Researcher: This site mixes hydrophobic side chains with histidines and acidic residues, across a helix, a strand and loops, so a binder must cover nonpolar surface without stranding polar groups. The target is a (2Fe-2S) ferredoxin domain-containing protein from Alphaproteobacteria.

Target sequence: MKRVRSNWQGAVLVCGKCQKKLKGGFGPKRKNSLTKELRAHCGLAKGRKGRLGIVEVKCLDICPKKAVVALNTNHSGVWQIIEPGSDMEHVTAALGIDCQAEPGS

Starting nanobody, numbered sequentially along the chain: EVQLVESGGGLVQPGGSLRLSCAASGRTDDLIYMAWFRQAPGQEREFVAGIYLFVGRALYADSVRGRFTNSRDNSKNTLYLQMNSLRAEDTAVYYCAAGEGIIGNIKSIQDRFDYWGQGTLVTVSS

A model of the two together, with the target as the first chain:
């Protein structure tokens, strides 16, 4: 079988069911999904050429009311239950996302 | 299971310096954050300084900003608090805390920290 290269150094898995139930909750005026706000905050490109994937999964079987479950595959032993209105500086730090990493540094 | 052991407390004159250490042992790989809290007699514990371990981002209470600095060794198992320009109001028992779960804001309530040390006394007096 053929292969496709990617630049991903890992992925953040975000519970799609949690986001659907919450209907936003993040960013200015709490209008954005967690996925959208993470991409915007860290300037992450979509697709395989970005340095980190953000992947919505259907359900992670942790079903908090009014919160979103997410994990970073590089720190997959600890999953985060992220409340609406959380500051993205804290969320990215807890998930282990370095928004300022330079390629090749 | 994580154990935290603080050291480095003692008696120091105003304007002096101390460095506190917090050694973490046990299952430390999944720790997300560590922090220092302090408690003076008759007061509630208050946040002093913290660090998100995965990215190395440090945070400080306004009362200590510019005087205290968090750092850690390369193993990431020991958190240091360098305390400079100490004042009498810095007198307290200093506690190390660490956590694996969501915190929202590391400066928030201490109930979100899973592990606590026994504390080390810092006395700033003439």
């Amino acid at each position: 079988m053929k292969r496709v290269r990617s630049n991903w150094q890992g992925a953040v898995l975000v519970c799609g069911k949690c986001q659907k139930k919450l209907k936003g909750g993040f960013g200015p005026k709490r209008k954005n999904s967690l996925t959208k706000e993470l991409r915007a905050h860290c300037g992450l490109a979509k697709g395989r050429k970005g340095r980190l994937g953000i992947v919505e999964v259907k359900c992670l079987d942790i079903c908090p009311k009014k919160a979103v479950v997410a994990l970073n595959t590089n720190h997959s032993g600890v999953w985060q239950i992220i409340e609406p209105g959380s500051d993205m500086e804290h969320v990215t730090a807890a998930l282990g996302i370095d928004c300022q990493a330079e390629p090749g540094s | 299971e994580v154990q935290l052991v603080e050291s480095g407390g003692g008696l120091v004159q105003p304007g002096g310096s101390l460095r506190l250490s917090c050694a973490a042992s046990g299952r430390t790989d999944d720790l997300i954050y560590m922090a220092w809290f302090r408690q003076a007699p008759g007061q509630e514990r208050e946040f002093v300084a913290g660090i998100y371990l995965f990215v190395g981002r440090a945070l400080y209470a306004d009362s200590v900003r510019g005087r205290f600095t968090n750092s850690r060794d390369n193993s990431k198992n020991t958190l240091y608090l360098q305390m400079n320009s100490l004042r009498a109001e810095d007198t307290a028992v200093y506690y190390c805390a660490a956590g694996e779960g969501i915190i929202g804001n590391i400066k928030s309530i201490q109930d979100r920290f899973d592990y606590w040390g026994q504390g080390t006394l810092v006395t700033v007096s003439s």

Modeller: All structures and binding effects here are inferred by computation, not observed. Each round makes one change to the working design, the best binder so far.

Researcher: What does I103->K do in CDR3? The isoleucine has no steady hold on the target.

Modeller: It is predicted to stabilize the complex and enters the working design. Lysine only brushes target E83 and S86, but binder G104 gains a backbone hydrogen bond to E83, while binder R57 loses its salt bridge to target E89. A positive charge may suit this acidic neighbourhood.

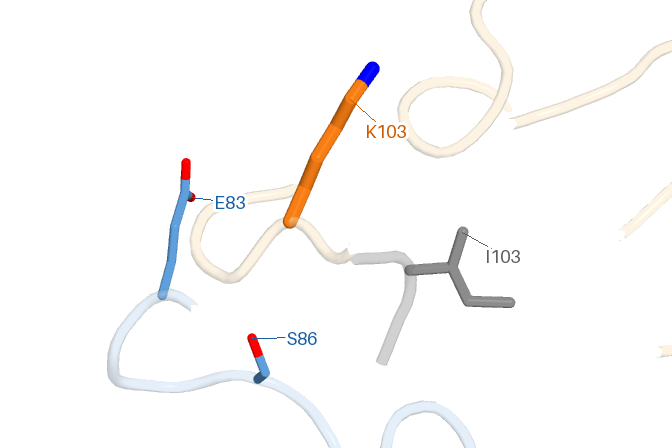
I103->K near target E83 and S86, with the old binder overlaid on the new pose, the old side chain gray, the new one orange and target residues blue. Throughout, dashed lines are the polar contacts of just the one model drawn; the text counts only contacts that most of the models share.

Researcher: In CDR2, F54 rests against target H75 and V78. What about F54->L?

Modeller: Leucine ranks higher and is carried forward. It keeps both contacts and adds target L95, so its branched shape probably fits this hydrophobic patch better.

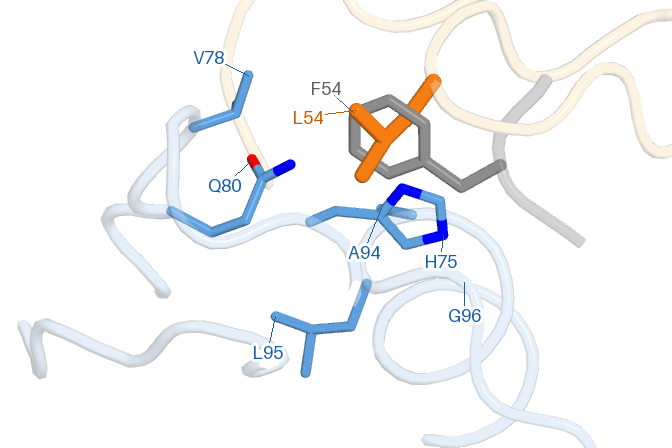
F54->L among target H75, V78 and L95.

Researcher: The backbone of G104 in CDR3 hydrogen-bonds to target E83. How does G104->S fare?

Modeller: It scores far below the working design. Serine keeps that bond and adds others to E83 and the backbone of target P84, but CDR2 contacts shift, with binder L54 leaving target V78. A side chain here may disturb how the binder sits.

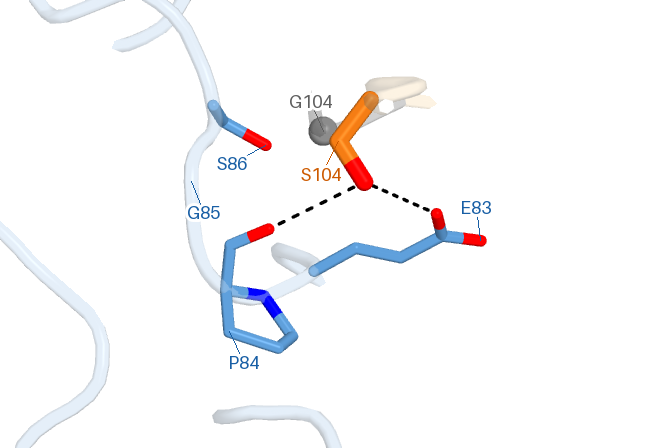
G104->S beside target E83, P84, G85 and S86.

Researcher: And L54->Y, where leucine touches target H75, V78 and L95?

Modeller: The ranking hardly moves, so leucine stays. Tyrosine holds H75 and L95 and trades V78 for target G96, apparently an even exchange.

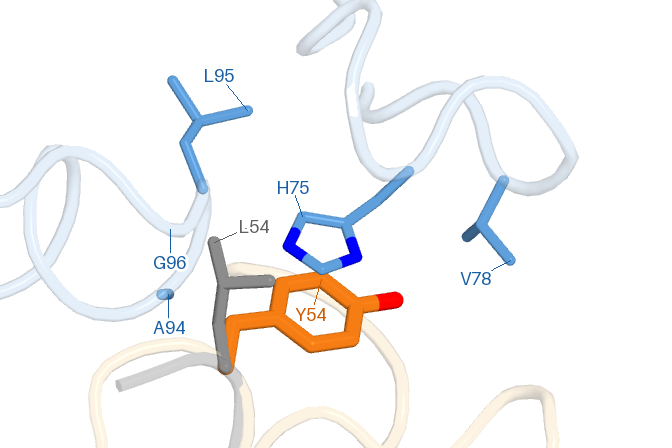
L54->Y near target H75, V78, L95 and G96, with the old binder overlaid on the new pose.

Researcher: K103 in the working design now shows a backbone hydrogen bond to target S86. What happens with K103->N?

Modeller: This is expected to be a much weaker binder. Asparagine only grazes target E83 and S86, and binder N105 loses its backbone bond to target G85. Lysine's charge or length may help seat the loop.

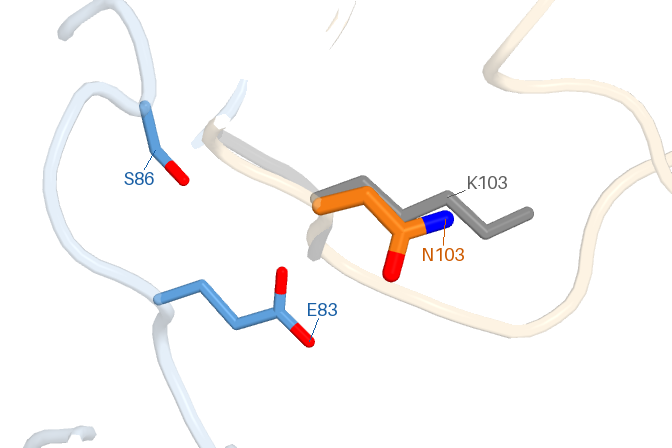
K103->N near target E83 and S86.

Researcher: Y33 in CDR1 leans on target H90. What does Y33->F give?

Modeller: It is predicted to be harmless, without a gain, so tyrosine stays. Phenylalanine meets H90 too, suggesting the hydroxyl contributes little.

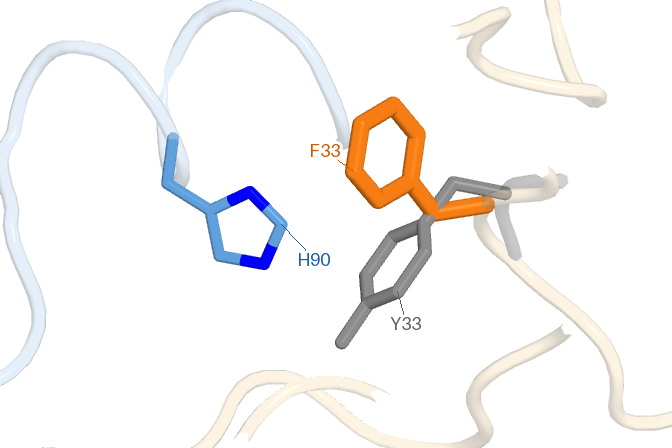
Y33->F against target H90.

Researcher: How about L54->M, at the patch formed by target H75, V78 and L95?

Modeller: Methionine ranks far lower. It keeps H75 and V78 but misses L95, as phenylalanine did. Reaching L95 may be what sets leucine and tyrosine apart.

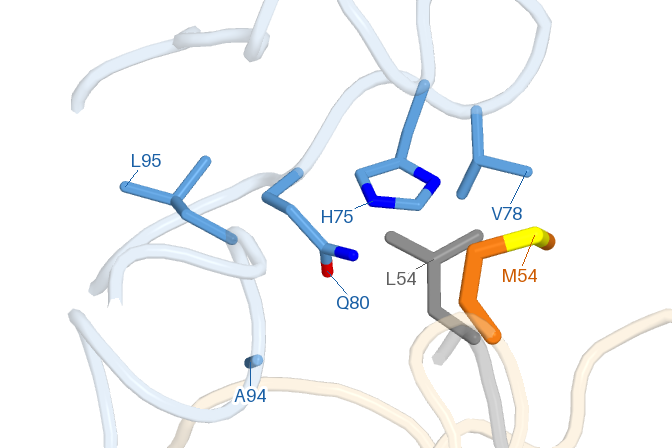
L54->M among target H75, V78 and L95.

Researcher: Y33->R puts a charge where the ring meets target H90. What follows?

Modeller: It scores level with the working design and is not adopted. Arginine still lies against H90, so this contact seems not to need an aromatic ring.

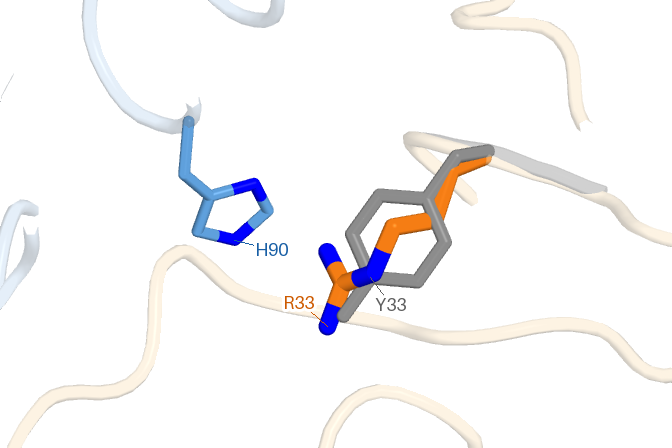
Y33->R against target H90.

Researcher: Y52 in CDR2 hydrogen-bonds to target H90 and covers H90, A93 and A94 on the helix. What about Y52->I?

Modeller: That is predicted to destabilize the complex severely. Isoleucine touches only A93, and binder R57 loses its contacts too. The shorter, nonpolar side chain cannot make the hydrogen bond and probably leaves the helix poorly covered.

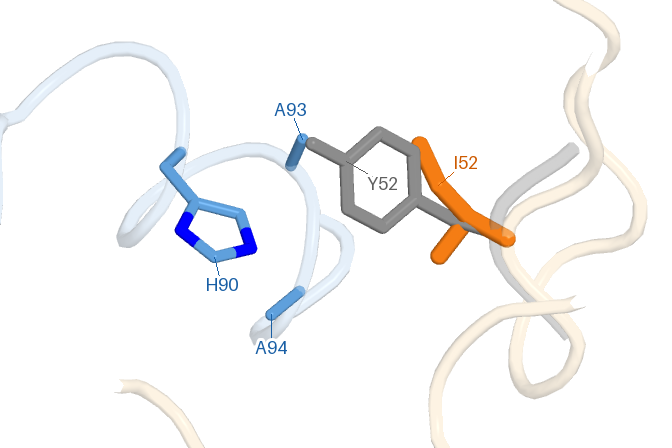
Y52->I facing target H90, A93 and A94.

Researcher: What does K103->F do, given lysine's backbone bond to target S86?

Modeller: It scores far below lysine. The ring just skims target E83, S86 and H90, and both this position and binder I102 lose their backbone bonds to S86. Bulk alone seems no substitute for a flexible, positive side chain.

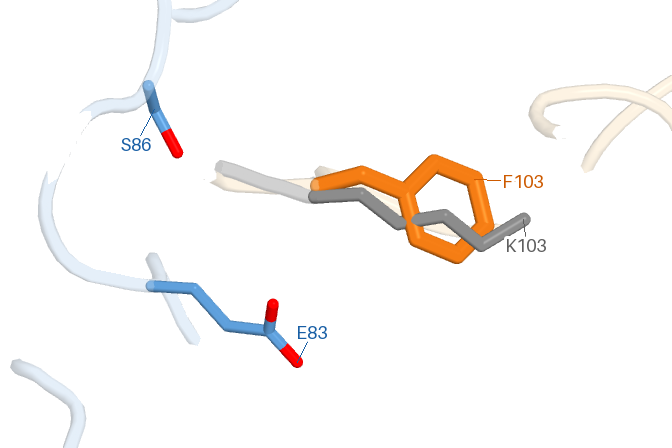
K103->F near target E83 and S86.

Researcher: And G104->N, where glycine's backbone bonds to target E83?

Modeller: It ranks far lower, and no reliable pose emerges. The loop may need glycine's small size or unusual backbone freedom.

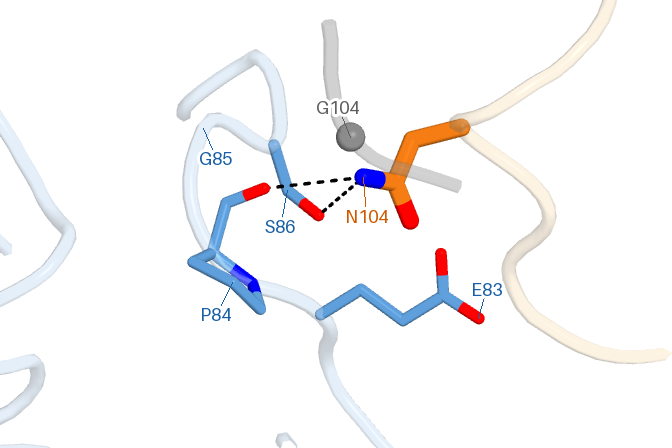
G104->N beside target E83, P84, G85 and S86.

Researcher: Y52->G removes the ring that meets target H90, A93 and A94. How does it fare?

Modeller: The change is predicted to be very harmful. The binder's placement becomes uncertain, which suggests that tyrosine anchors it on the helix.

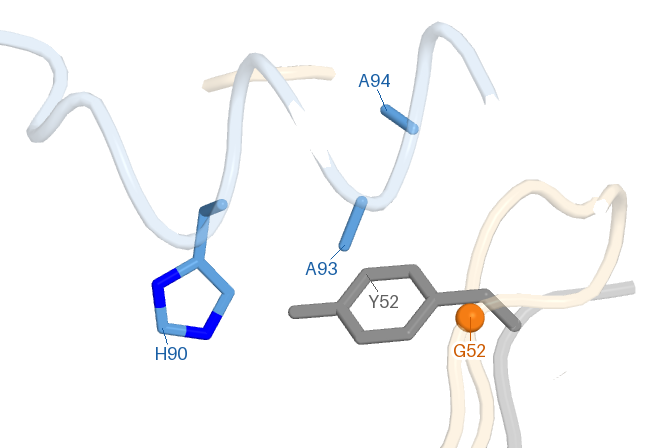
Y52->G facing target H90, A93 and A94.

Researcher: R57 in CDR2 now touches target A93 and hydrogen-bonds to the backbone of target I97. What comes of R57->T?

Modeller: The two rank about equally, and arginine stays. Threonine makes no lasting target contact, so arginine's interactions appear dispensable.

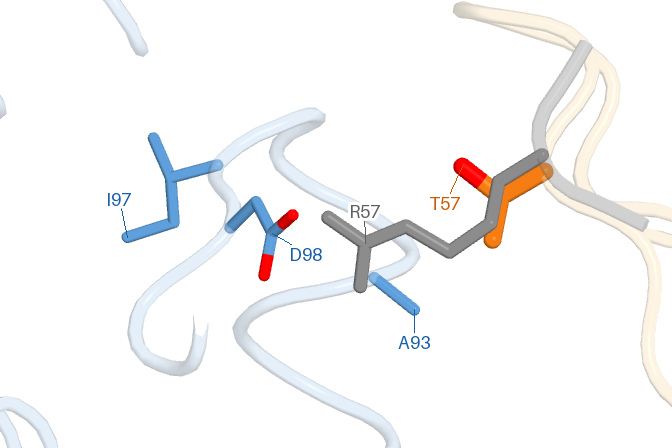
R57->T near target A93, I97 and D98.

Researcher: What about G104->R, at the backbone bond to acidic target E83?

Modeller: A much weaker binder is expected, with no trustworthy pose. All three replacements for glycine fare badly, so the obstacle is probably space or backbone geometry, which an opposite charge does not overcome.

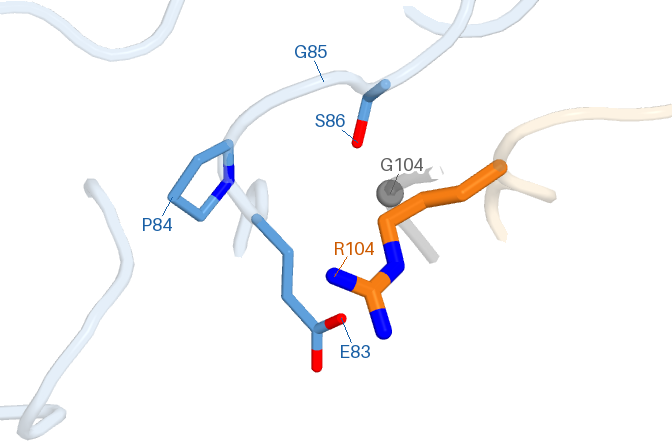
G104->R beside target E83, P84, G85 and S86.

Researcher: I32 in CDR1 only brushes target Q80, H90 and A94. What does I32->N do?

Modeller: It is predicted to be helpful and joins the working design. Asparagine hydrogen-bonds to Q80 on the target strand. A loosely used hydrophobic group gives way to a matched polar one, which likely explains the gain.

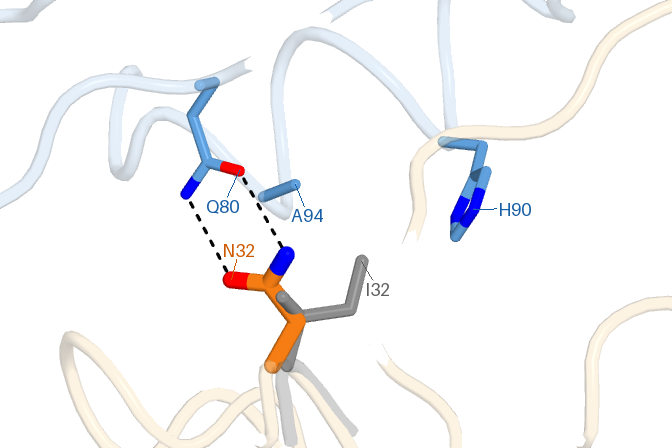
I32->N near target Q80, H90 and A94.

Researcher: Y52->H offers a different ring to tyrosine's partners, target H90, A93 and A94. What is the outcome?

Modeller: Histidine scores far below tyrosine. It retains the hydrogen bond and all three packing partners, so the contacts don't explain the drop. Perhaps the smaller, more polar ring covers the alanines less well.

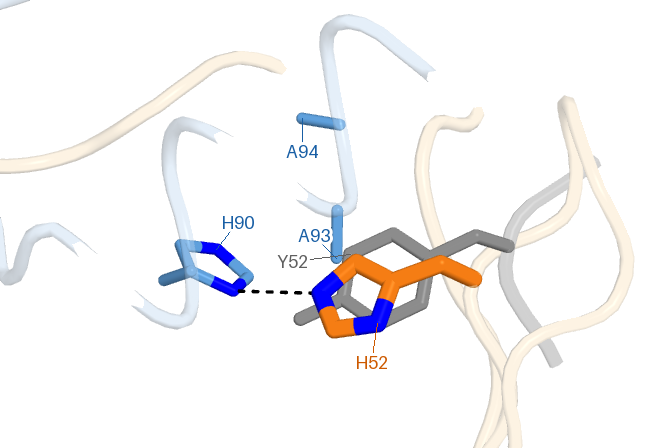
Y52->H facing target H90, A93 and A94.

Researcher: I102 in CDR3 nestles against target Q80, I82, V91 and A94, and its backbone bonds to target E83 and S86. How about I102->M?

Modeller: Methionine ranks lower, so isoleucine stays. Every contact survives and target H90 is added, leaving the cause unclear. Isoleucine's stiffer, branched side chain may cost less to hold in place.

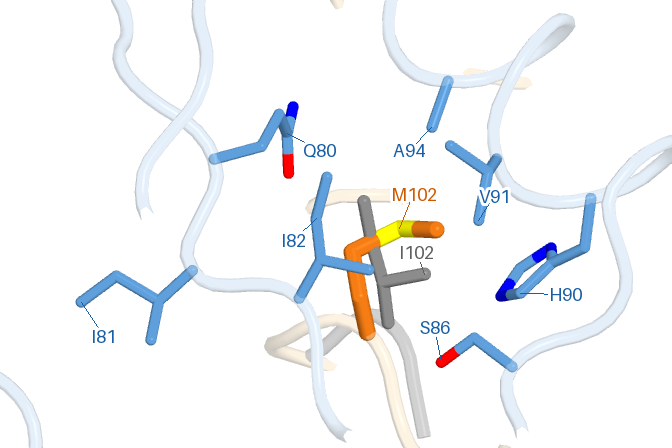
I102->M among target Q80, I82, H90, V91 and A94.

Researcher: And Y52->L, where tyrosine bonds to target H90 and spans A93 and A94?

Modeller: It is predicted to destabilize the complex greatly. Like isoleucine, leucine reaches only A93, and a new hydrogen bond from binder R112 to H90 does not compensate. Hydrophobicity alone appears insufficient here.

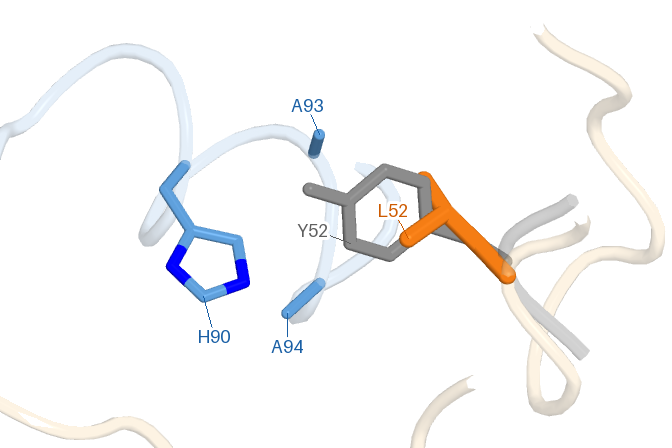
Y52->L facing target H90, A93 and A94.

Researcher: Which design comes out best overall?

Modeller: The one carrying I103->K, F54->L and I32->N. It ranks far above the start, and its predicted interface is confident.

Final sequence: EVQLVESGGGLVQPGGSLRLSCAASGRTDDLNYMAWFRQAPGQEREFVAGIYLLVGRALYADSVRGRFTNSRDNSKNTLYLQMNSLRAEDTAVYYCAAGEGIKGNIKSIQDRFDYWGQGTLVTVSS

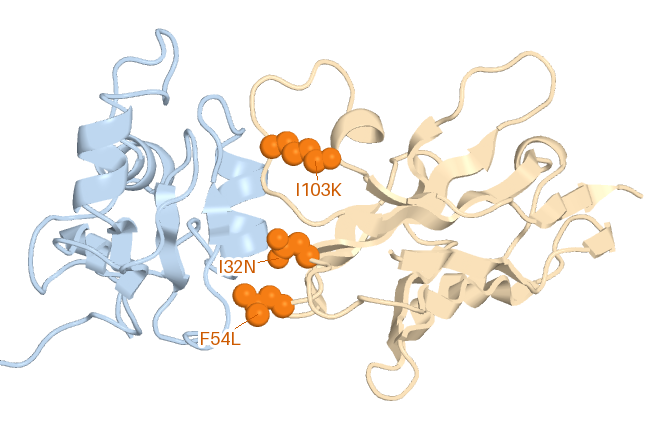
The whole final complex, with the target pale blue, the binder pale orange and side chains that differ from the start as orange spheres.

Researcher: So what does this target want from a binder?

Modeller: The predictions favor a large, hydrogen-bonding ring on the target helix at H90, A93 and A94, supplied by binder Y52. Beside target H75 and V78 they favor leucine at binder position 54, or equally tyrosine, although leucine's contact with target L95 is not evident in the final model. Target Q80 suits a polar partner such as binder N32.

In CDR3 they favor branched I102 against target I82, V91 and A94, followed by positive K103 and side-chain-free G104. These three and binder N105 make backbone hydrogen bonds along the target loop from E83 to S86. Binder positions 33 and 57 appear tolerant of the changes tried.

The predictions argue against replacing binder Y52 or G104, putting isoleucine, asparagine or phenylalanine at 103, and using methionine at 54 or 102. They also warn against trusting added contacts alone, since serine at 104 makes more hydrogen bonds than glycine and ranks far lower.